Antibody variants against a Cardiobacterium UPF0235 protein

The surface covered by the binder consisted mostly of loops, bordered by a strand and helical segments, and mixed charged side chains with nonpolar patches and exposed backbone. It belonged to the UPF0235 protein NCTC13294_02242 from Cardiobacterium, and the binder was an antibody Fv. All structures and effects on binding were computed by a predictive model, not measured.

Target sequence: MAAAHWQADTLILAVKITARASRDQYQGIHDDRHKIAITTAPEDGKANAYLCRWLAEQFGVSKRAVNVQSGERSPLKILAITAPQKLPADWQLPAQP

Starting design: VH: QVQLQESGPGLVKPSETLSLTCTVSGFSVSNYALHWVRQAPGKGLEWLGVILVTGRTYYNTPFTSRLTISVDTSKNQFSLKLSSVTAADTAVYYCARFGNNDPYHWGQGTLVTVSS VL: EIVLTQSPDFQSVTPKEKVTITCRASQSVDDELHWYQQKPDQSPKLLIKHTDTLVSGIPSRFSGSGSGTDFTLTINSLEAEDAATYYCQQSEGYIFTFGQGTKLEIK

This is the structural model for those sequences.
């Protein structure tokens, strides 16, 4: 299972979330997932909204462009990021299709 | 430090192709969507189009048949070609990198005049 | 296409006065509305991002407000160097658009 792949202009990102962290932080790839710490509580709606906004900032898009595809109630999530305006350089993201 | 610099001929004849290159430093063209914007003398800013990190392009509607944006990752450059130019295409052309939370970075702009 | 309409097109103002420029979007852009300043023969300069976030290094007399379709740039106590053309720009999608511009001159 790849940690990320492209579907046309959409980046599909597999993540593992740690809530209630001391700071928001990208933690690298572990077990074919991008590990991300966020400061919010693990309540479903708050954590997902916060994560989507944080990812939108990293990829240079509006929050509307980031959507949870699966794992809405799980720390193991799949997110879709439509038409990223930038790629974080140190995330080892896949080359274009 | 991030820099973008436009280069190319300042004079282009009607019906020919306007060709510009943007040379960048301080970032990789492969990691950012890259935009072209122009401004005719005394007029407002006009967004021309973008090349996404995937290499896919989106152009402002009036330009879809004439505009090509491309990237050369080996030279850390991207370019604009606008075919079949007329006097209406006389403008200052800017290359730009836009980001949601990053400072927006513009080139200094280059005037291209379309004239016989 | 999202059309941005600025008002006014032109305004002549006295130093130290408060200036208000509006931008209306043809459909909601949420908070993805940005303001630029452009002086003659210069590249546009970002002032305000995401409706109300002042860019580092921009004087605090500039502020932004609004949401959805109606947005405002405010300059409190205009300075002579603020004579410029101001543009709003939206980034809700990957197809960007600019307002037509508002030119401010000093009386």
């Amino acid at each position: 299972m790849a940690a990320a792949h492209w579907q046309a202009d959409t980046l599909i990102l597999a993540v593992k979330i740690t809530a209630r962290a001391s700071r928001d932080q990208y933690q690298g790839i572990h077990d074919d997932r991008h590990k991300i710490a966020i400061t919010t509580a693990p309540e479903d709606g708050k954590a997902n909204a916060y994560l989507c906004r944080w990812l939108a900032e990293q990829f240079g898009v509006s929050k509307r462009a980031v959507n949870v595809q699966s794992g809405e109630r799980s720390p193991l999530k799949i997110l879709a990021i439509t038409a990223p305006q930038k790629l974080p350089a140190d995330w080892q993201l896949p080359a274009q299709p | 430090q991030v820099q973008l610099q436009e280069s190319g001929p300042g004079l282009v004849k009607p019906s020919e192709t306007l060709s510009l290159t943007c040379t960048v430093s301080g970032f990789s063209v492969s990691n950012y969507a890259l935009h072209w914007v122009r401004q005719a003398p005394g007029k407002g800013l006009e967004w021309l189009g973008v090349i996404l990190v995937t290499g896919r392009t989106y152009y402002n509607t009036p330009f879809t048949s004439r505009l090509t944006i491309s990237v050369d990752t080996s030279k850390n450059q991207f370019s604009l070609k606008l075919s079949s130019v007329t006097a209406a295409d006389t403008a200052v052309y800017y290359c730009a990198r836009f980001g949601n939370n990053d400072p927006y970075h513009w080139g200094q702009g280059t005037l291209v005049t379309v004239s016989s | 296409e999202i059309v941005l309409t600025q008002s006014p097109d032109f305004q002549s103002v006295t130093p130290k006065e408060k200036v208000t420029i509006t931008c209306r979007a043809s459909q909601s852009v949420d908070d993805e509305l940005h303001w630029y300043q452009q002086k003659p023969d210069q590249s546009p300069k970002l002032l305000i991002k995401h409706t109300d976030t002042l860019v580092s290094g921009i004087p605090s007399r500039f502020s932004g407000s609004g949401s959805g379709t109606d947005f405002t740039l405010t300059i409190n106590s205009l300075e002579a160097e603020d004579a410029a053309t101001y543009y709003c720009q939206q980034s809700e999608g990957y197809i960007f658009t600019f307002g037509q511009g508002t030119k401010l001159e000093i009386k």

Numbering runs sequentially along each chain, without an antibody numbering scheme. Binder residues are marked heavy or light, and unmarked residues belong to the target.

(1) Heavy Y58K with heavy G99A raised predicted affinity over the start. In CDR-H2, heavy Tyr58 had hydrogen-bonded to Asp9, which the lysine only grazed. In CDR-H3, the new alanine rested against Gln85 where glycine had made no lasting contact, and heavy Asn100 gained a backbone hydrogen bond with Gly60. The added methyl group may have filled a small gap, though neither edit was tested alone. Both were carried forward.

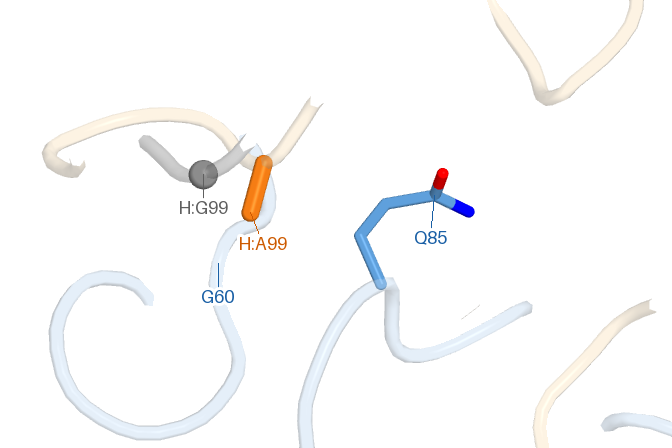
Heavy G99A is shown with the old residue in gray, the new side chain in orange, and target Gly60 and Gln85 in blue. Here and below, any dashes link polar atoms that lie close in one sampled model; the description keeps to bonds found in a majority of the models.

(2) Heavy Y32D with light Y94H came out far behind the best design so far in the prediction. Light His94 preserved the contact with Ala83, but heavy Asp32 in CDR-H1 lost the tyrosine's packing against Lys86, and heavy Ala99 lost its hold on Gln85. A complementary charge apparently could not replace the ring, although the histidine may also have contributed.

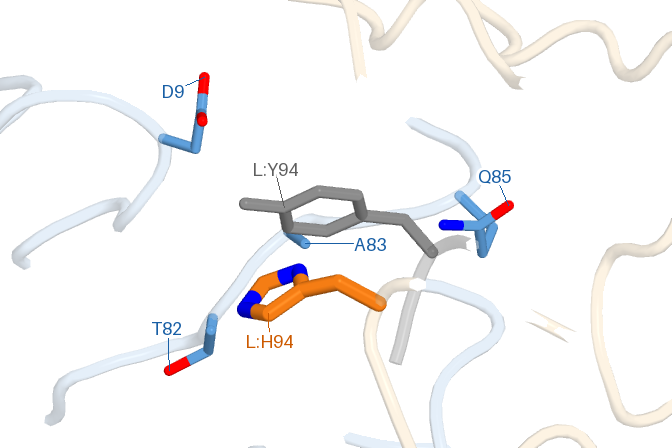
Light Y94H is shown with target Asp9, Thr82, Ala83 and Gln85.

(3) Light E32I with light F96W left predicted affinity about level. Isoleucine lay against Ser62 as glutamate had, while tryptophan lost the phenylalanine's faint contact with Gln85. Heavy Asn101 also stopped packing against Glu57. Neither edit was kept.

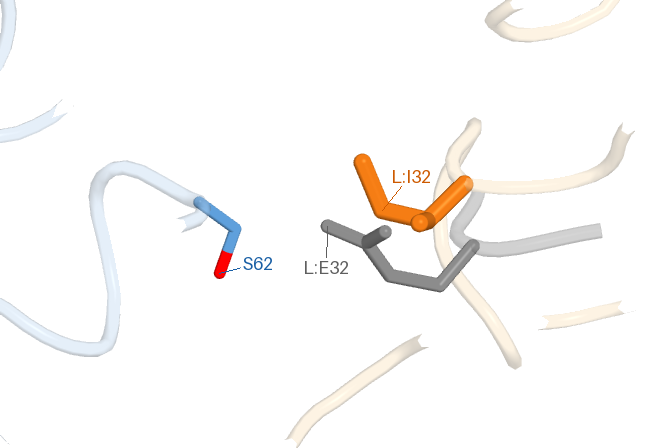
Light E32I is shown beside target Ser62.

(4) With heavy K58G and heavy N101K, the modelled interaction got weaker. Heavy Lys101 in CDR-H3 added a salt bridge to the existing contact with Glu57. However, heavy Gly58 no longer reached Asp9, and heavy Thr54 traded its hydrogen bond to Asp9 for simple packing. Those losses may have outweighed the new charge pair.

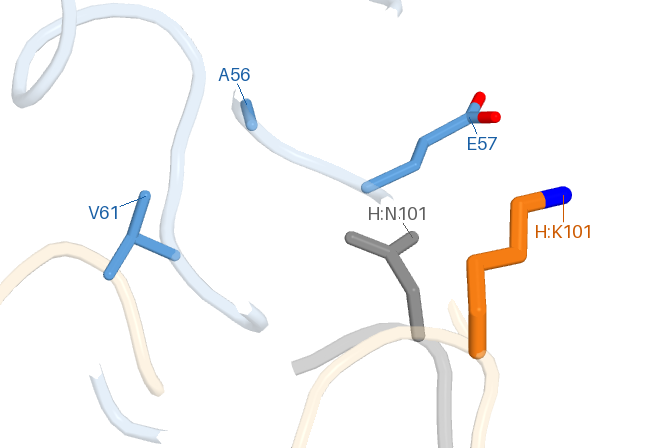
Heavy N101K is shown with target Ala56, Glu57 and Val61.

(5) Heavy N31R with heavy Y32R made little difference in the prediction. Heavy Arg31 retained the main-chain hydrogen bond with Leu87 and added bonds to the backbone of Leu87 and Pro88, while heavy Arg32 took over the packing against Lys86. Positive charge near that lysine may have offset any gain. The pair was not retained.

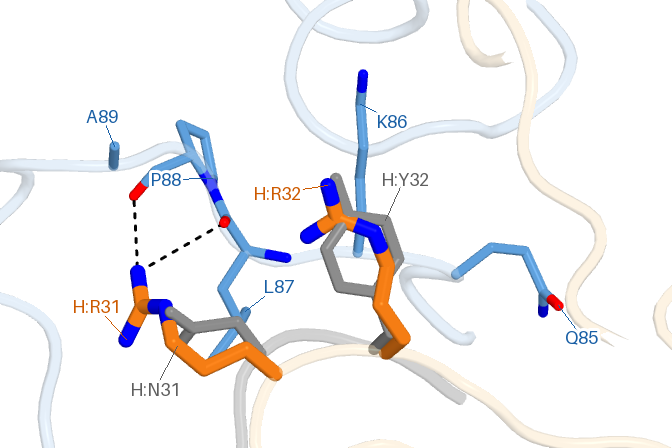
Heavy N31R and Y32R are shown along target Gln85 to Ala89.

(6) Heavy A99S lowered predicted affinity. Alanine had fitted against Gln85, whereas serine only brushed Gly60, Gln85 and Lys86. A new salt bridge between heavy Lys58 and Asp9 did not compensate, suggesting that this CDR-H3 site suited a methyl group better than a polar hydroxyl.

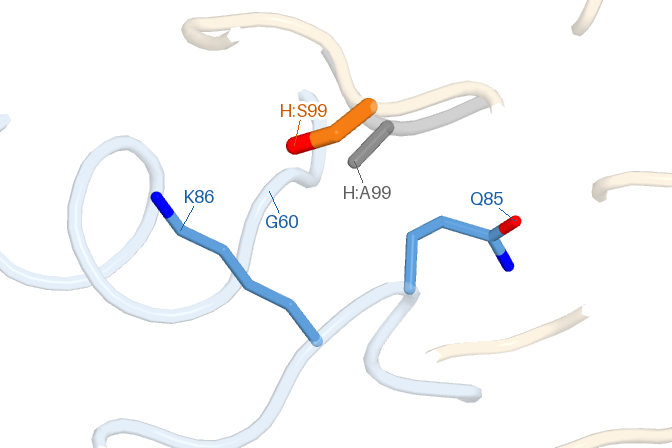
Heavy A99S is shown with target Gly60, Gln85 and Lys86.

(7) The variant with heavy V53W and heavy N100D was much less likely to bind, by the model. Tryptophan added Pro84 to the valine's contacts with Trp6 and Leu87. Aspartate kept the backbone bond with Gly60 and gained a hydrogen bond to the Ser62 backbone. Yet the binder shifted, costing heavy Leu52 its packing against Asp9 and heavy Thr54 its contacts with Trp6 and Asp9. The bulky indole may have displaced CDR-H2, but the edits were not separated.

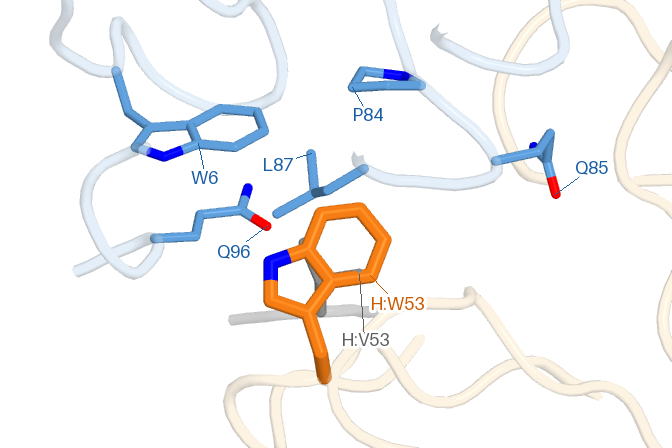
Heavy V53W is shown near target Trp6, Pro84 and Leu87, with the old binder laid onto the new pose.

(8) Heavy T54L with heavy N100L was expected to give a weaker binder. Heavy Leu54 stayed against Trp6 and reached Ala95 and Pro97, but lacked the hydroxyl that had bonded to Asp9. Heavy Leu100 retained the Gly60 and Val61 contacts and added Ser62. Broader packing seemingly did not repay the lost hydrogen bond.

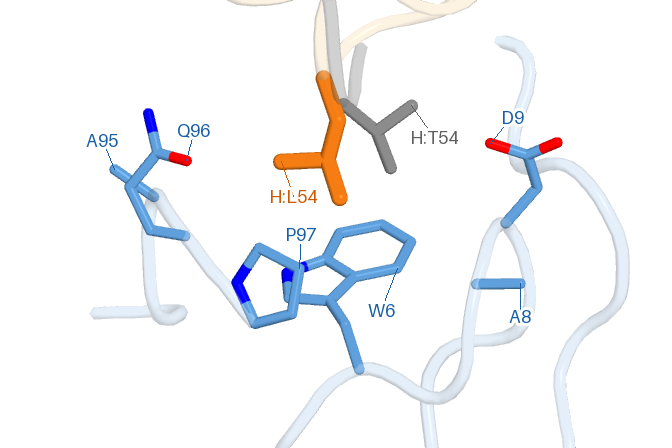
Heavy T54L is shown with target Trp6, Asp9, Ala95 and Pro97.

(9) Heavy T54Y alone weakened the modelled interaction. The ring spread from Trp6 across Leu87 and Pro94 to Gln96, but Asp9 lost both the threonine's hydrogen bond and its salt bridge with heavy Arg56. Although heavy Lys58 paired with Asp9 instead, the original polar arrangement appeared preferable.

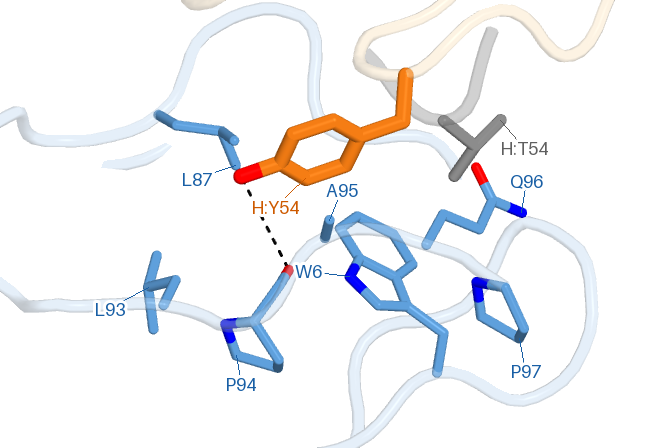
Heavy T54Y is shown with target Trp6, Leu87 and Leu93 to Pro97.

(10) Heavy H35D came out behind in the prediction. This CDR-H1 histidine touched Gln85 only lightly in the best design so far, and aspartate made no persistent target contact. So small a change did not fully explain the result, and placing a charge near the interface may have carried its own cost.

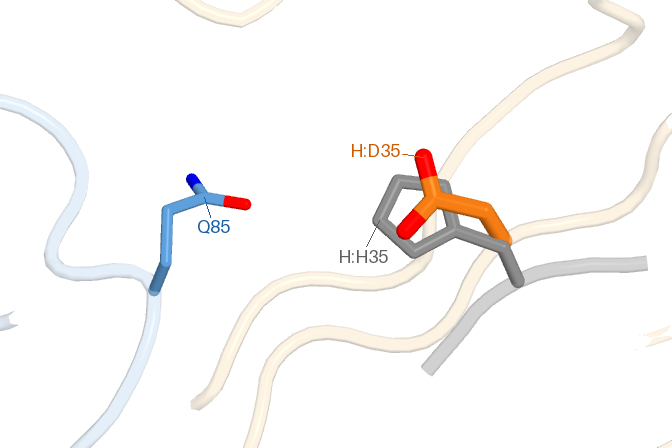
Heavy H35D is shown with target Gln85.

(11) After heavy L52N and heavy D102P, predicted affinity fell sharply. Heavy Asn52 exchanged the leucine's packing against Asp9 for a hydrogen bond to Gln85. Proline gave up both the packing and the salt bridge with Lys86, and heavy Ala99 no longer rested on Gln85. The missing charge pair probably contributed, perhaps alongside strain in CDR-H3.

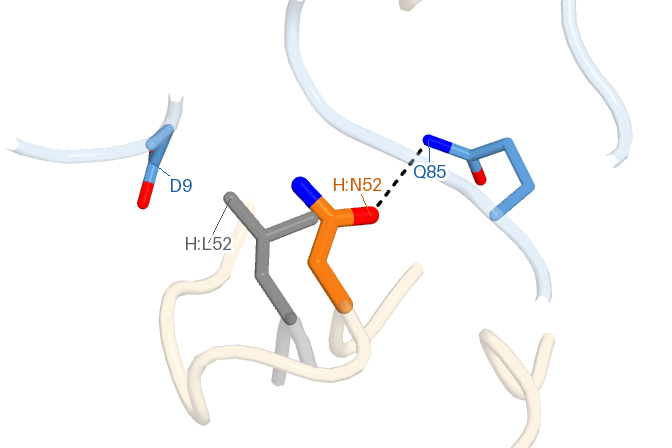
Heavy L52N is shown with target Asp9 and Gln85.

(12) Heavy T54Y with heavy N100Y made binding less likely, by the model. Heavy Tyr54 contacted Trp6 and Gln96 but again lacked the bond to Asp9. Heavy Tyr100 extended its position's contacts to Ser62, while packing was lost between heavy Leu52 and Asp9 and between heavy Asn101 and Glu57. The second ring did not rescue the first.

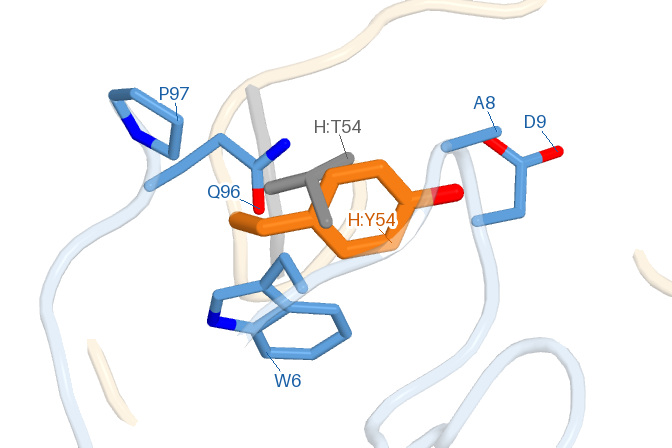
Heavy T54Y is shown with target Trp6, Asp9 and Gln96.

(13) Heavy N31L strengthened the modelled interaction. The main-chain hydrogen bond with Leu87 persisted, and leucine added packing against Ala89. A nonpolar side chain plausibly suited that alanine's methyl group better than an amide did. The edit joined the best design so far.

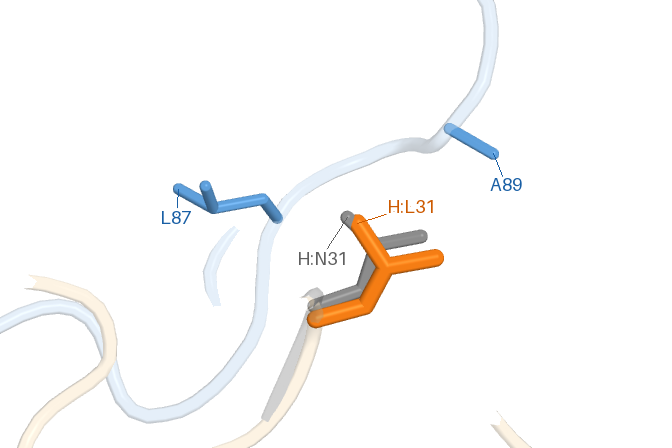
Heavy N31L is shown with target Leu87 and Ala89.

(14) With heavy D102M, predicted affinity fell. Methionine still lay against Lys86 but could not form the aspartate's salt bridge. Because packing survived, this single edit pointed to the negative charge as the useful feature.

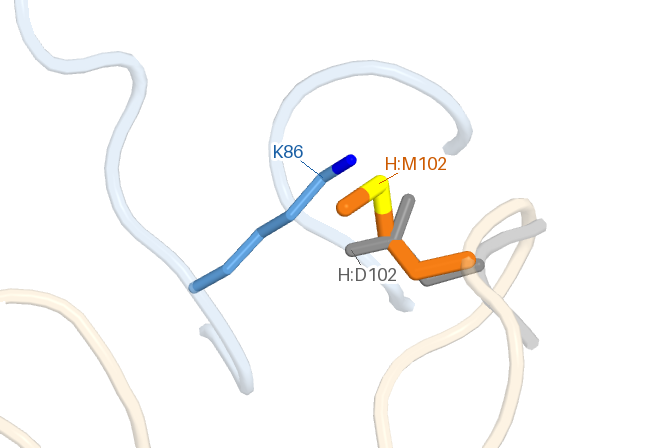
Heavy D102M is shown beside target Lys86.

(15) Light Y94P with light F96K, both in CDR-L3, came out ahead in the prediction. Proline met Ala83 as tyrosine had, and lysine, like phenylalanine, only skimmed Gln85. Light Glu92 gained a backbone hydrogen bond to Ser62, so the loop may have settled differently, but the edited residues' own contacts did not explain the gain. Both edits were carried forward.

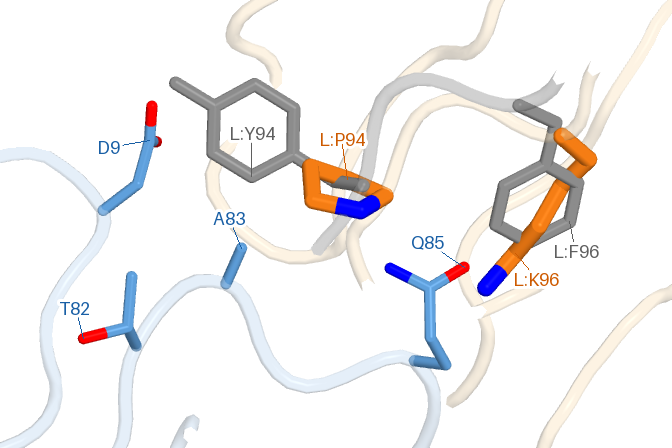
Light Y94P and F96K are shown with target Asp9, Thr82, Ala83 and Gln85.

(16) The variant with heavy N101Y and light E32N was expected to bind about as well as the best design so far. Tyrosine added Ala56 to the Glu57 contact. Light Asn32 largely withdrew from Ser62, which gained a hydrogen bond with light Glu92. These changes may have balanced, and neither edit was adopted.

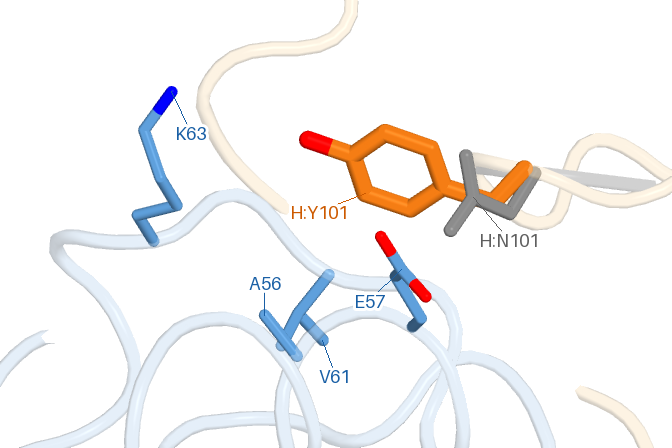
Heavy N101Y is shown with target Ala56, Glu57, Val61 and Lys63.

(17) Light D30T with light E32T, both in CDR-L1, left the modelled interaction essentially unchanged. Light Thr30 replaced a salt bridge to Arg64 with packing, and light Thr32 maintained the Ser62 contact. Light Glu92, which also paired with Arg64 and gained a hydrogen bond to Ser62, may have covered the loss. The edits were set aside.

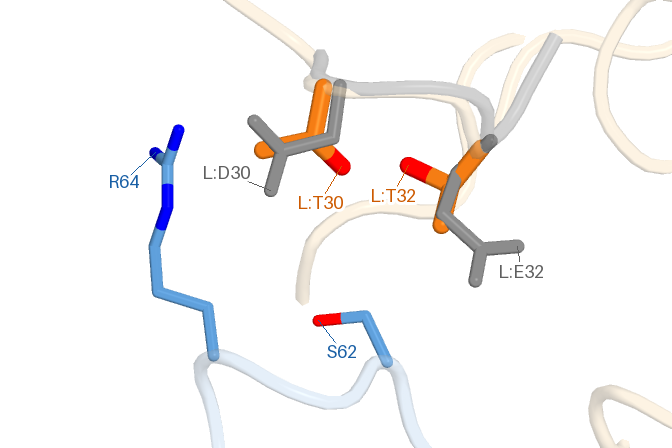
Light D30T and E32T are shown with target Ser62 and Arg64.

(18) Heavy V53I with heavy D102T made the modelled interaction much weaker. Isoleucine kept the Leu87 contact but left Trp6 for Pro84 and Lys86. Threonine lost the salt bridge and scarcely reached Lys86, which also lost its packing with heavy Ala99. This fitted the other replacements of heavy Asp102, although leaving Trp6 may have added to the cost.

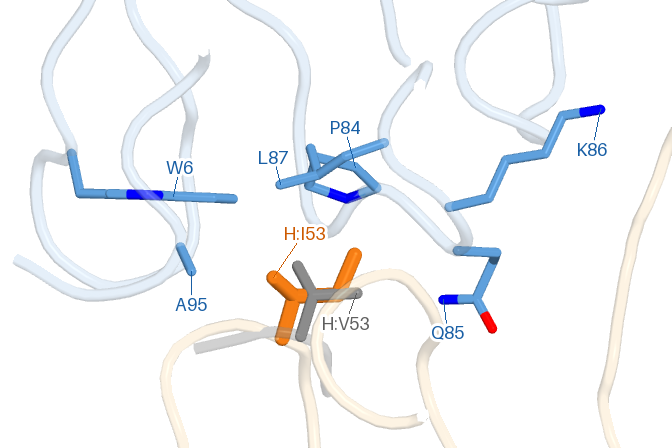
Heavy V53I is shown with target Trp6, Pro84, Lys86 and Leu87.

The overall best design was variant 15, carrying heavy N31L, Y58K and G99A with light Y94P and F96K. It came out far ahead of the start in the prediction, and its interface was modelled with confidence.

Final design: VH: QVQLQESGPGLVKPSETLSLTCTVSGFSVSLYALHWVRQAPGKGLEWLGVILVTGRTKYNTPFTSRLTISVDTSKNQFSLKLSSVTAADTAVYYCARFANNDPYHWGQGTLVTVSS VL: EIVLTQSPDFQSVTPKEKVTITCRASQSVDDELHWYQQKPDQSPKLLIKHTDTLVSGIPSRFSGSGSGTDFTLTINSLEAEDAATYYCQQSEGPIKTFGQGTKLEIK

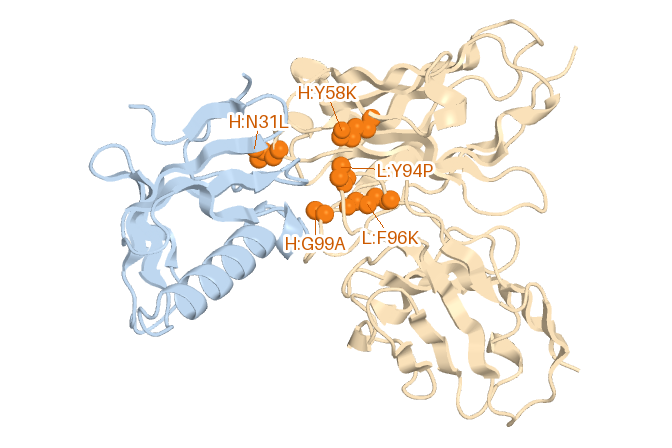
The final complex is shown with the target in pale blue, the binder in pale orange, and side chains that differ from the start as orange spheres.

The predictions favored a binder whose heavy chain gripped the loop from Gln85 to Ala89. That meant an acidic side chain at heavy 102 for Lys86, a ring or long side chain at heavy 32, alanine at heavy 99, leucine at heavy 31 and histidine at heavy 35, supported by backbone bonds from heavy 31 and 33. Around Trp6 and Asp9, they favored keeping compact heavy Val53, hydrogen-bonding heavy Thr54 and positively charged heavy Arg56. The light chain met Ser62 and Arg64 through acidic light Glu92, tolerated substitutions at light 30 and 32, and did better with light Pro94 and Lys96 together. The predictions argued against removing the charge at heavy 102, enlarging heavy 54, or placing serine at heavy 99 or aspartate at heavy 35. On the weaker evidence of paired edits, they also disfavored aspartate at heavy 32 and larger side chains at heavy 53.